Researcher: The target is a polymerase beta nucleotidyltransferase domain-containing protein from Thermococcaceae.

Target sequence: MEIEEKIRKALEGHHEIIFAYLHGSFLVTEGFMDIDIAVYVDDSVRDYLEYELSLAVELERMIGKDVDVRVLNDAPPAFRYRAIKGKVILDRDPEVRLNFIERTVWEYLDYEPLERRMREEFLSSIKRV

Starting binder sequence: QRRNWSPEEGREYVRSIIRRNPEAQGADGDADGVELVLSAEELKDFVDAFMAMYRAEEGEEFEDLAALLKRQLTRNEELKREFMSALRERFA

A model of the two together, with the target as the first chain:
């Protein structure tokens, strides 16, 4: 609750964020487990990797725990699917968010077995080295 | 009221709905000519069951069910609209 509220307040100051999810699981074990945040941003964000890293650093400094930030706009369907099953913590435009959910589930149905097989074969080939 | 689905229960339910008309029965089209027809109650359960499914290490069967579901939704635009409406309601 208190960590979530700190995150929500910090994200509210970021007007480029249209909606955001808290996802994954919070593990109390050591307090070093990542807090997983997914954000959907507007066109003002040009470099998603730089944005993700910058926001993660800001949030980590505010809450004293490791934070992982991922931009949803270009994320793979499997990641987006897991994120939307989490908890929405910021929603400036419910229609944009619900349309995103529809697209995510629709694209998740297209996730190809071949792509997964290719990744598995690649991972198996690394073991040979 | 929404049912609490385990991942396994979700998979079983989705499987039973999708495979009521297996592709293998009809080389020239839908088996027995029956399309998926779901009541509003069944559609709500179907969406909940699907969202409860876990893609995990059982991904091969999940991928098969997902492909069959997409085929059904692609062939039936009204069902697709109802599915998406139920999905939006679940996440509203």
């Amino acid at each position: 609750m208190e960590i979530e509220e700190k995150i929500r307040k910090a994200l509210e100051g970021h007007h480029e964020i249209i909606f955001a999810y808290l996802h994954g699981s919070f593990l109390v074990t050591e307090g070093f487990m990542d807090i997983d945040i997914a954000v959907y941003v507007d066109d003002s964000v040009r470099d998603y990797l730089e944005y993700e890293l910058s926001l993660a650093v800001e949030l980590e400094r505010m809450i004293g725990k490791d934070v992982d930030v991922r931009v949803l706009n270009d994320a793979p369907p499997a990641f987006r699917y897991r994120a939307i099953k989490g908890k929405v913590i910021l929603d400036r435009d419910p229609e944009v968010r619900l349309n995103f959910i529809e697209r995510t589930v629709w694209e998740y149905l297209d996730y190809e077995p071949l792509e997964r097989r290719m990744r598995e074969e690649f991972l198996s080939s690394i073991k040979r080295v | 009221q929404r049912r609490n689905w385990s991942p396994e229960e979700g998979r079983e339910y989705v499987r039973s709905i999708i495979r009521r008309n297996p592709e293998a029965q009809g080389a020239d089209g839908d088996a027995d000519g029956v399309e998926l027809v779901l009541s509003a109650e069944e559609l709500k359960d179907f969406v909940d069951a699907f969202m409860a499914m876990y893609r995990a290490e059982e991904g091969e069967e999940f991928e098969d069910l997902a492909a069959l579901l997409k085929r059904q939704l692609t062939r039936n635009e009204e069902l697709k609209r109802e599915f998406m409406s139920a999905l939006r309601e679940r996440f509203a």

Modeller: All structures and outcomes here are computed predictions, untested by experiment.

Researcher: What happens with methionine in place of Val14, in the binder's first helix?

Modeller: The modelled interaction gets weaker. Neither side chain steadily touches the target, so the effect is probably indirect. Binder Met51 loses target Tyr81 and Lys85, although binder Tyr54 picks up Tyr81.

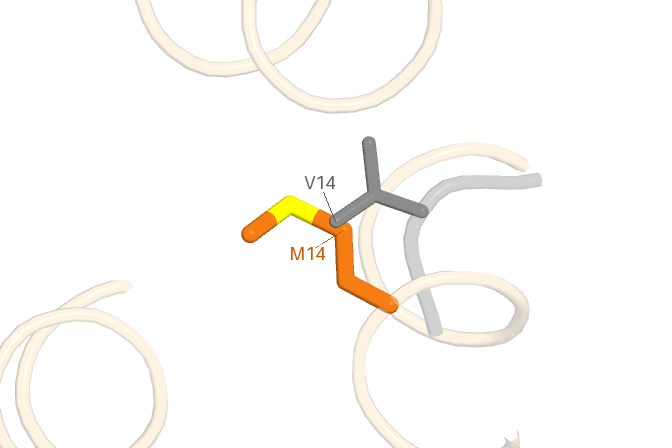
Methionine in place of Val14, with no target residue close enough to draw; close-ups show old side chains in gray, new ones in orange and target residues in blue. Dashes in these pictures mark polar contacts in a single prediction; some don't hold up in repeat predictions, and the text doesn't count them.

Researcher: What about isoleucine in place of Ala67, methionine in place of Leu73 and phenylalanine in place of Arg88?

Modeller: This is expected to be a much weaker binder, with no reliable placement. Ala67 only grazes target Leu109, and Leu73 rests on target Trp106. Phenylalanine cannot reproduce Arg88's salt bridges to target Glu95 and Glu102, but any of the replacements could be responsible.

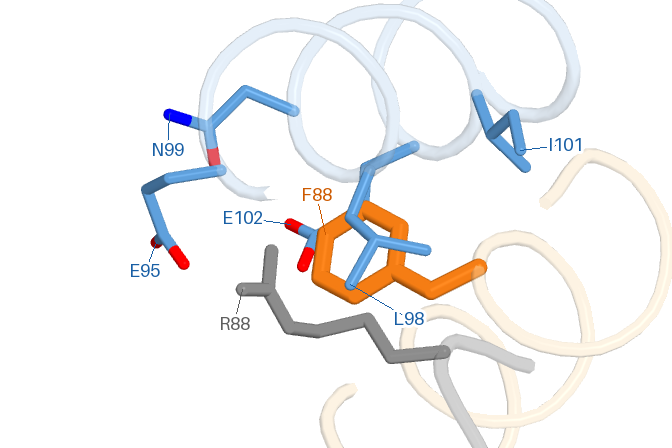
Phenylalanine in place of Arg88, overlaid on the parent's pose, near target Glu95, Asn99 and Glu102.

Researcher: And phenylalanine in place of Leu87, in the fourth helix?

Modeller: The modelled interface deteriorates sharply, leaving the binder's position uncertain. Leucine fits against target Ile101 and Val105, where a rigid ring may be too bulky.

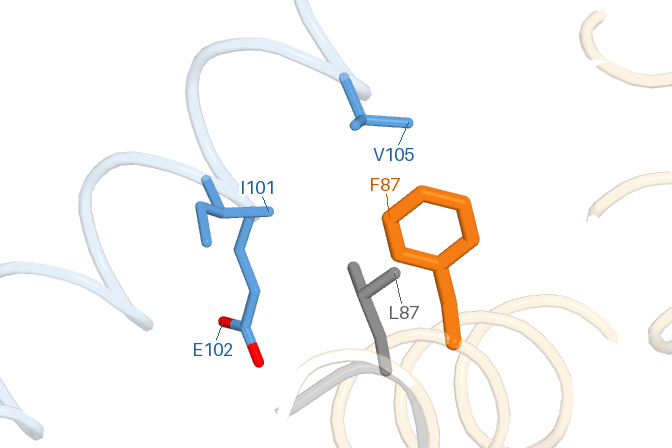
Phenylalanine in place of Leu87, beside target Ile101, Glu102 and Val105.

Researcher: Suppose a step has methionine in place of Arg55, aspartate in place of Phe83 and valine in place of Ala92?

Modeller: Predicted binding is far weaker, and no clear arrangement emerges. In the parent sequence, Arg55 hydrogen-bonds to target Tyr108, Phe83 covers target Val105, and Ala92 hardly reaches the target. A charge beside hydrophobic Val105 could be costly, though that replacement is not isolated.

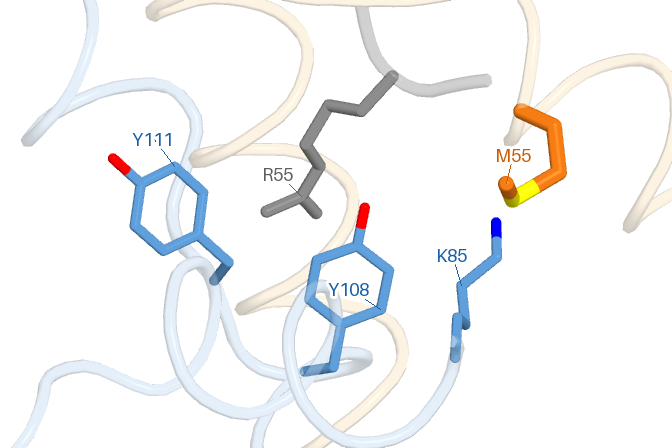
Methionine in place of Arg55, overlaid on the parent's pose, near target Lys85, Tyr108 and Tyr111.

Researcher: How does tyrosine in place of Arg88 fare alone?

Modeller: The modelled interaction gets much weaker, with no dependable docking. Arginine pairs with target Glu95 and Glu102, hydrogen-bonds to Asn99 and lies against Leu98. Tyrosine can hydrogen-bond, but this acidic patch probably needs the positive charge.

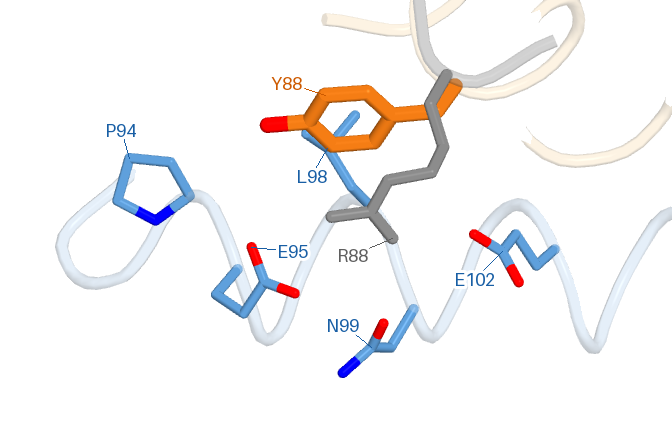
Tyrosine in place of Arg88, overlaid on the parent's pose, near target Glu95, Asn99 and Glu102.

Researcher: What about aspartate in place of Arg55, lysine in place of Leu68 and phenylalanine in place of Met84?

Modeller: The modelled interface improves, and this becomes the parent sequence. Asp55 gives up arginine's hydrogen bonds to target Tyr108 but rests against Tyr81 and Tyr108. In the same binder loop, Ala56 gains a backbone hydrogen bond to target Tyr108, and Glu57 a salt bridge to target Arg82. Phe84 keeps methionine's contacts with target Glu102 and Trp106 and adds Val105, plausibly because its ring covers more surface. Position 68 has no steady target contact either way. No replacement can take the credit alone.

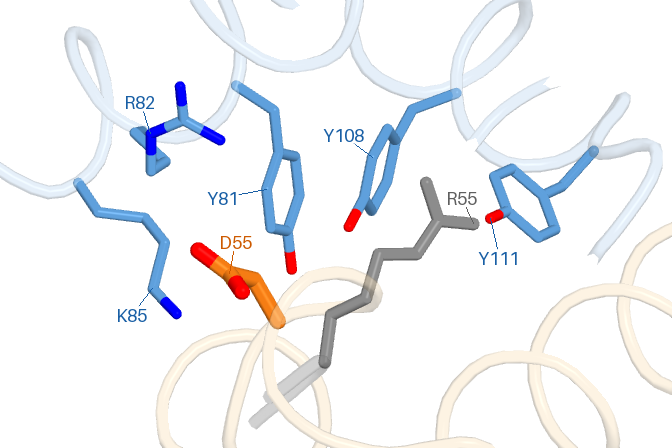
Aspartate in place of Arg55, with target Tyr81, Arg82, Lys85, Tyr108 and Tyr111.

Researcher: And glutamine in place of Glu63, in the third helix?

Modeller: This is expected to be a stronger binder, so it becomes the parent sequence. Glutamate simply leans on target Pro113. Glutamine keeps that contact and hydrogen-bonds to target Arg116 and the Tyr111 backbone. Its amide can donate hydrogen bonds, unlike charged glutamate, which may explain the gain. Binder Ala56, Glu57 and Ala67 also gain contacts with target Pro113, Tyr111 and Leu109, respectively.

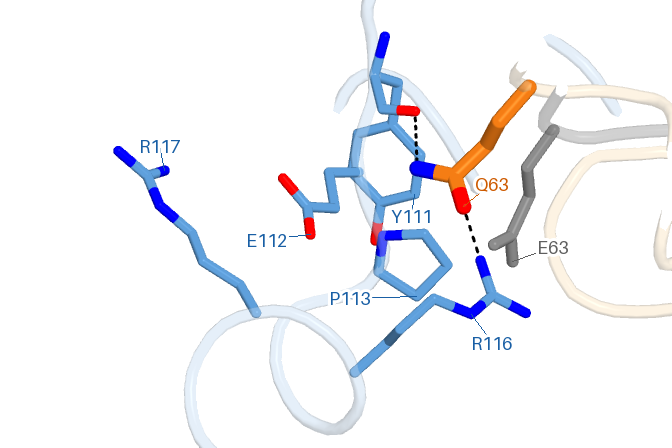
Glutamine in place of Glu63, with target Tyr111, Pro113 and Arg116.

Researcher: What comes of tryptophan in place of Met51, glutamine in place of Lys70 and tryptophan in place of Leu87?

Modeller: The modelled interaction gets far weaker, with no trustworthy placement. Glutamine cannot form Lys70's salt bridge to target Asp110. The tryptophans may also crowd target Tyr81 and Lys85, where Met51 sits, and Ile101 and Val105, where Leu87 sits. These effects cannot be separated.

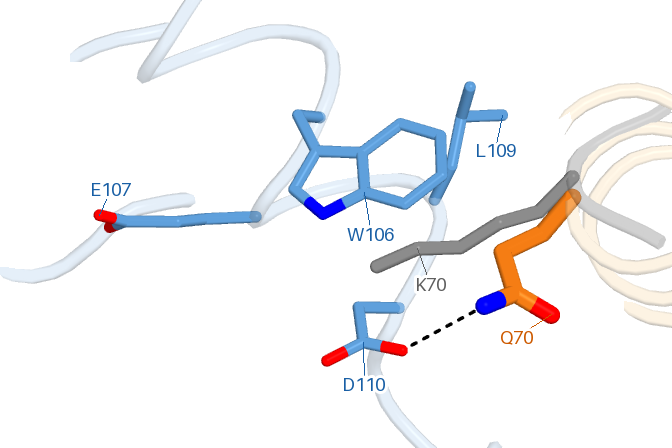
Glutamine in place of Lys70, beside target Trp106, Leu109 and Asp110.

Researcher: And lysine in place of Leu69, in the third helix?

Modeller: The modelled interface deteriorates greatly, and the binder finds no convincing position. Leu69 meets target Leu109, a hydrophobic contact that probably suits a long, charged side chain poorly.

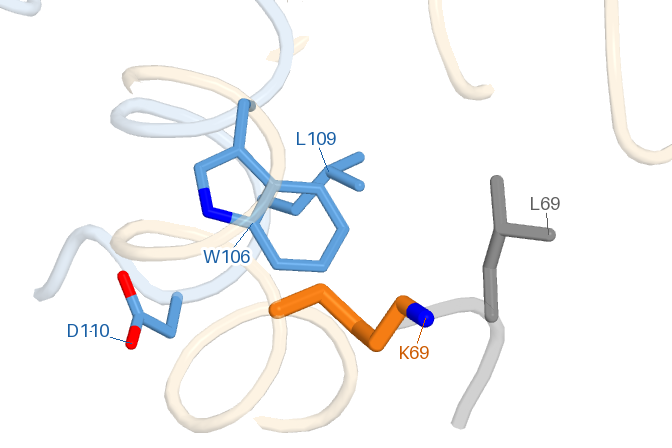
Lysine in place of Leu69, overlaid on the parent's pose, near target Trp106, Leu109 and Asp110.

Researcher: How about tyrosine in place of Met51, methionine in place of Leu87 and glutamine in place of Ala92?

Modeller: A much weaker binder is expected. Tyr51 holds target Lys85 but loses Tyr81, while Met87 holds target Val105 but loses Ile101. Gln92 now reaches target Leu98. Binder Asp55 trades its contacts with the target's tyrosines for a salt bridge to Lys85. Poorer packing may outweigh the gains, with the blame unassigned.

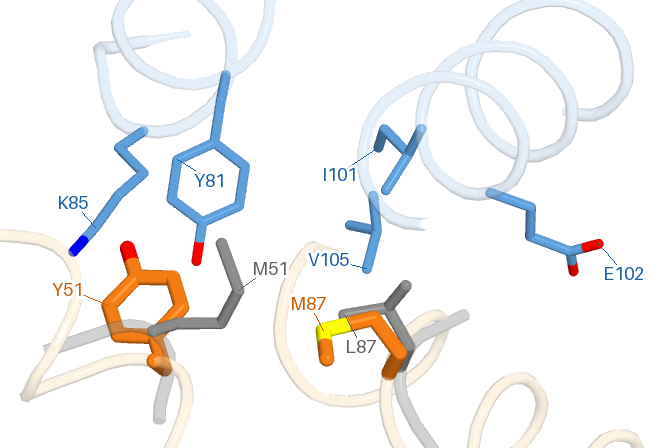
Tyrosine in place of Met51 and methionine in place of Leu87, with target Tyr81, Lys85, Ile101 and Val105.

Researcher: What does tyrosine in place of Leu69 do?

Modeller: The modelled interaction weakens greatly. Tyrosine loses leucine's contact with target Leu109, and binder Met51 and Met53 lose their backbone hydrogen bonds to target Lys85. The larger ring may shift how the binder sits.

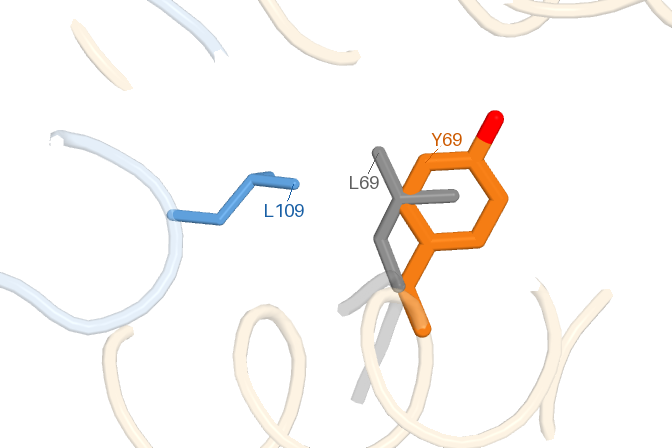
Tyrosine in place of Leu69, with target Leu109.

Researcher: And glutamate in place of Asp55, tyrosine in place of Glu57 and methionine in place of Arg88?

Modeller: The modelled interface deteriorates severely, and the binder docks differently. Glu55 only brushes the target, and Tyr57 exchanges a hydrogen bond to target Tyr111 for contacts with Leu109 and Arg116. Met88 lies against target Ile84 and Ile101, without arginine's salt bridges. Losing that anchor may contribute, as the step with Tyr88 suggests.

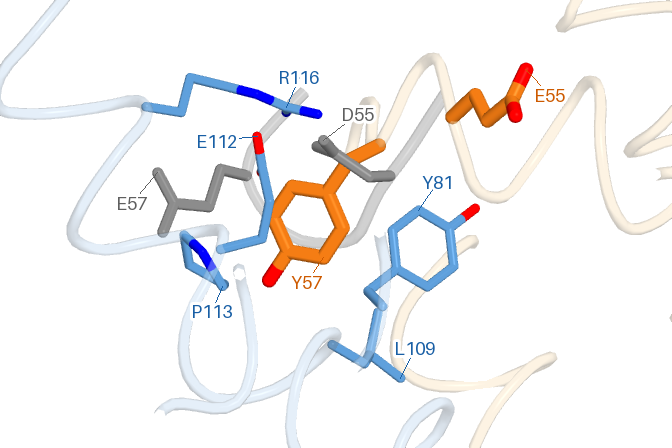
Tyrosine in place of Glu57 and glutamate in place of Asp55, with the old binder overlaid on the new pose, near target Tyr81, Pro113 and Arg116.

Researcher: What about histidine in place of Leu73, in the third helix?

Modeller: It is expected to be a far weaker binder, without a well-defined docking position. Leucine presses against target Trp106, and histidine's flat, polar ring is probably a poor substitute.

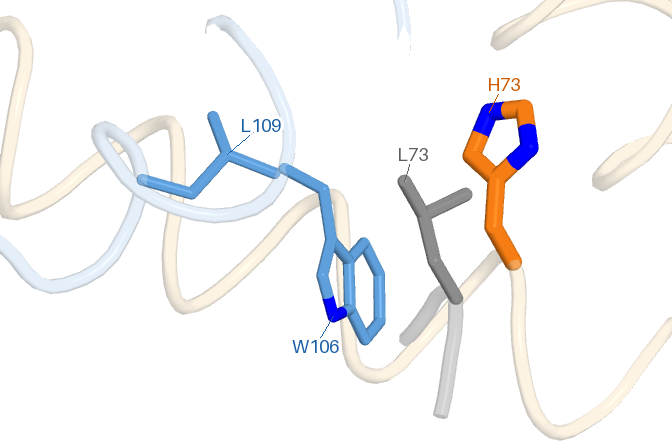
Histidine in place of Leu73, overlaid on the parent's pose, near target Trp106 and Leu109.

Researcher: Suppose there is arginine in place of Gln63, isoleucine in place of Lys80 and isoleucine in place of Phe91?

Modeller: The modelled interaction gets much weaker, and placement becomes unreliable. Arg63 might repel target Arg116, Gln63's hydrogen-bond partner. The isoleucines have less reach than Lys80, which touches target Trp106, and Phe91, which touches target Ile101. Any of these could matter.

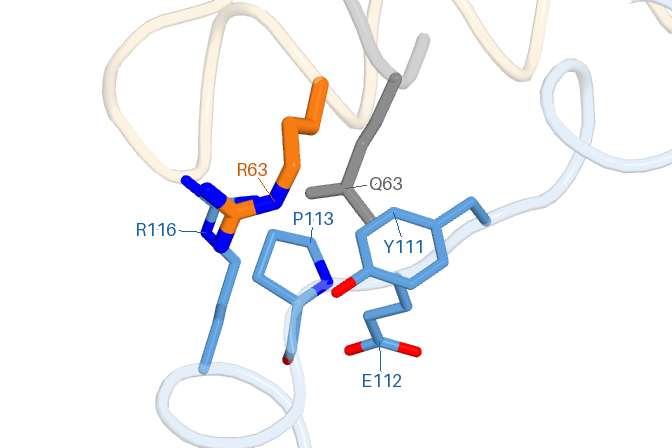
Arginine in place of Gln63, overlaid on the parent's pose, near target Tyr111, Pro113 and Arg116.

Researcher: And glutamine in place of Met51, in the second helix?

Modeller: The modelled interface deteriorates markedly. Methionine lies against target Tyr81 and Lys85, whereas glutamine makes no steady contact. Binder Met53 and Asp55 also lose their hold, though Tyr54 gains contacts. The lengths are similar, so methionine's hydrophobic character probably matters.

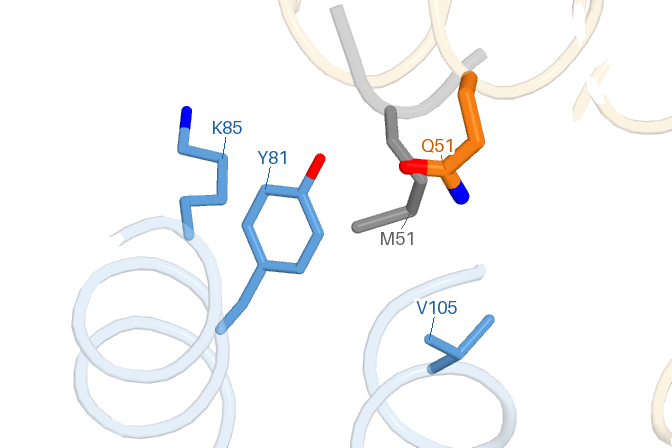
Glutamine in place of Met51, with target Tyr81, Lys85 and Val105.

Researcher: What about arginine in place of Asp55, glutamate in place of Gln63 and methionine in place of Phe84?

Modeller: A far weaker binder is predicted, with no secure placement. This removes the side chains behind Gln63's hydrogen bonds and Phe84's contact with target Val105. Yet only Lys68 now differs from the starting binder, which does dock, so contacts don't fully explain the collapse.

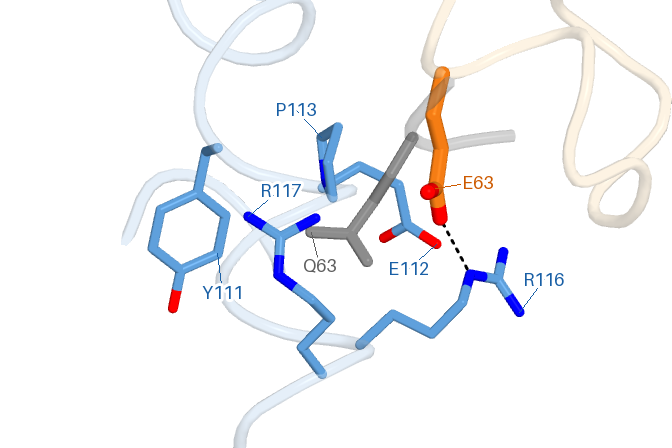
Glutamate in place of Gln63, with target Tyr111, Pro113 and Arg116.

Researcher: How does arginine in place of Phe91, in the fourth helix, fare?

Modeller: The modelled interaction gets much weaker. Arginine keeps the contacts with target Arg97 and Ile101 and adds a hydrogen bond to the target's Ile84 backbone. However, binder Met51 loses target Lys85, and binder Asp55 loses target Tyr108, suggesting a local gain that disturbs the wider fit.

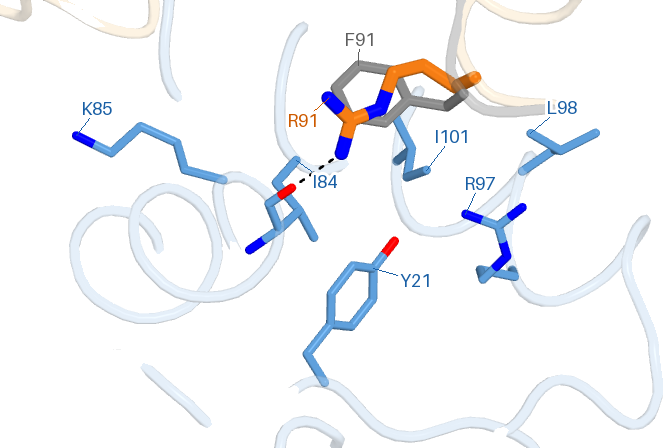
Arginine in place of Phe91, with target Ile84, Arg97 and Ile101.

Researcher: And phenylalanine in place of Leu73?

Modeller: The modelled interface deteriorates substantially. The ring keeps target Trp106 and adds Leu109, but binder Met53, Asp55 and Ala56 lose target Lys85, Tyr81 and Pro113, respectively. Since histidine also fares poorly, leucine's shape seems to matter beyond its hydrophobicity.

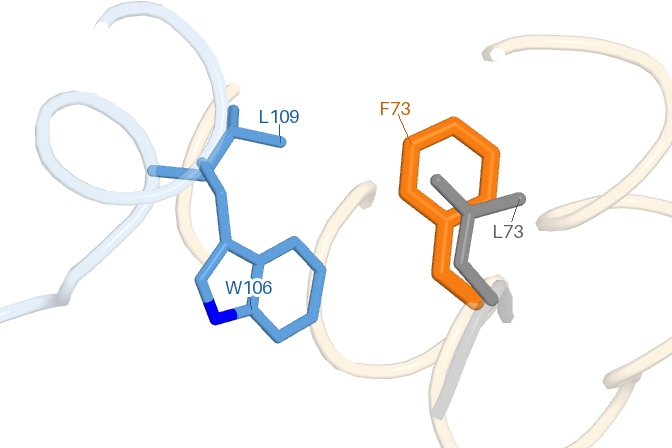
Phenylalanine in place of Leu73, with target Trp106 and Leu109.

Researcher: What about phenylalanine in place of Leu69?

Modeller: This is expected to be a much weaker binder. It still touches target Leu109, but the binder's Asp55, Ala56 and Glu57 all lose contacts. Together with the lysine and tyrosine results, this suggests the position needs a compact hydrophobic side chain.

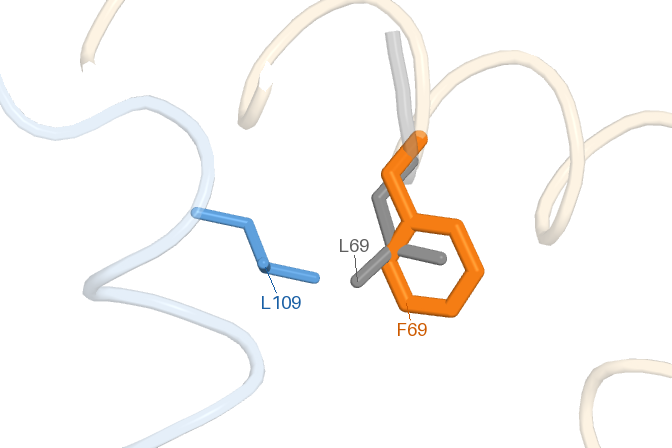
Phenylalanine in place of Leu69, with target Leu109.

Researcher: Which design is best overall?

Modeller: The one carrying Asp55, Gln63, Lys68 and Phe84. It is expected to be a far stronger binder than the start, and its interface is predicted with confidence.

Final sequence: QRRNWSPEEGREYVRSIIRRNPEAQGADGDADGVELVLSAEELKDFVDAFMAMYDAEEGEEFQDLAAKLKRQLTRNEELKREFFSALRERFA

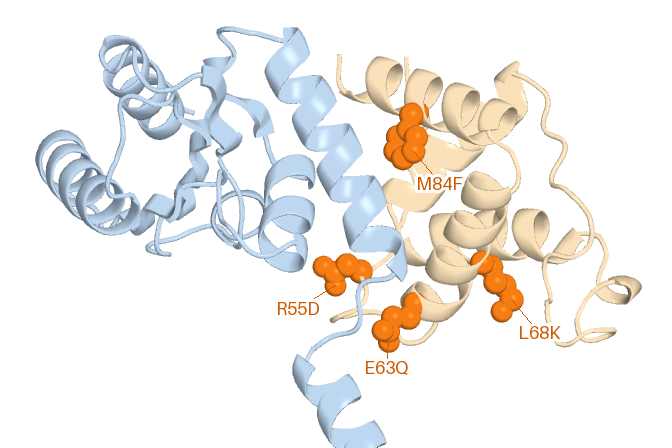
The final complex, with the target pale blue, the binder pale orange and side chains that differ from the start as orange spheres.

Researcher: What does this target want from a binder?

Modeller: The predictions favor close-fitting hydrophobic side chains along the target's helices: binder Leu87 and Phe91 on target Ile101, Leu73 on target Trp106, Leu69 on target Leu109, and Met51 on target Tyr81 and Lys85. Around these, they favor a positive charge at binder position 88 for target Glu95 and Glu102, and a neutral amide at 63 for target Arg116 and the Tyr111 backbone. Binder Asp55, Phe84 and Lys70, which pairs with target Asp110, also contribute contacts, though none is changed in isolation.

They disfavor rings at binder positions 69, 73 and 87, polar or charged side chains at 51, 69 and 91, and an uncharged residue at 88. An added contact is no guarantee of better predicted binding, especially when the binder's loop from Met53 to Glu57 loses its hold.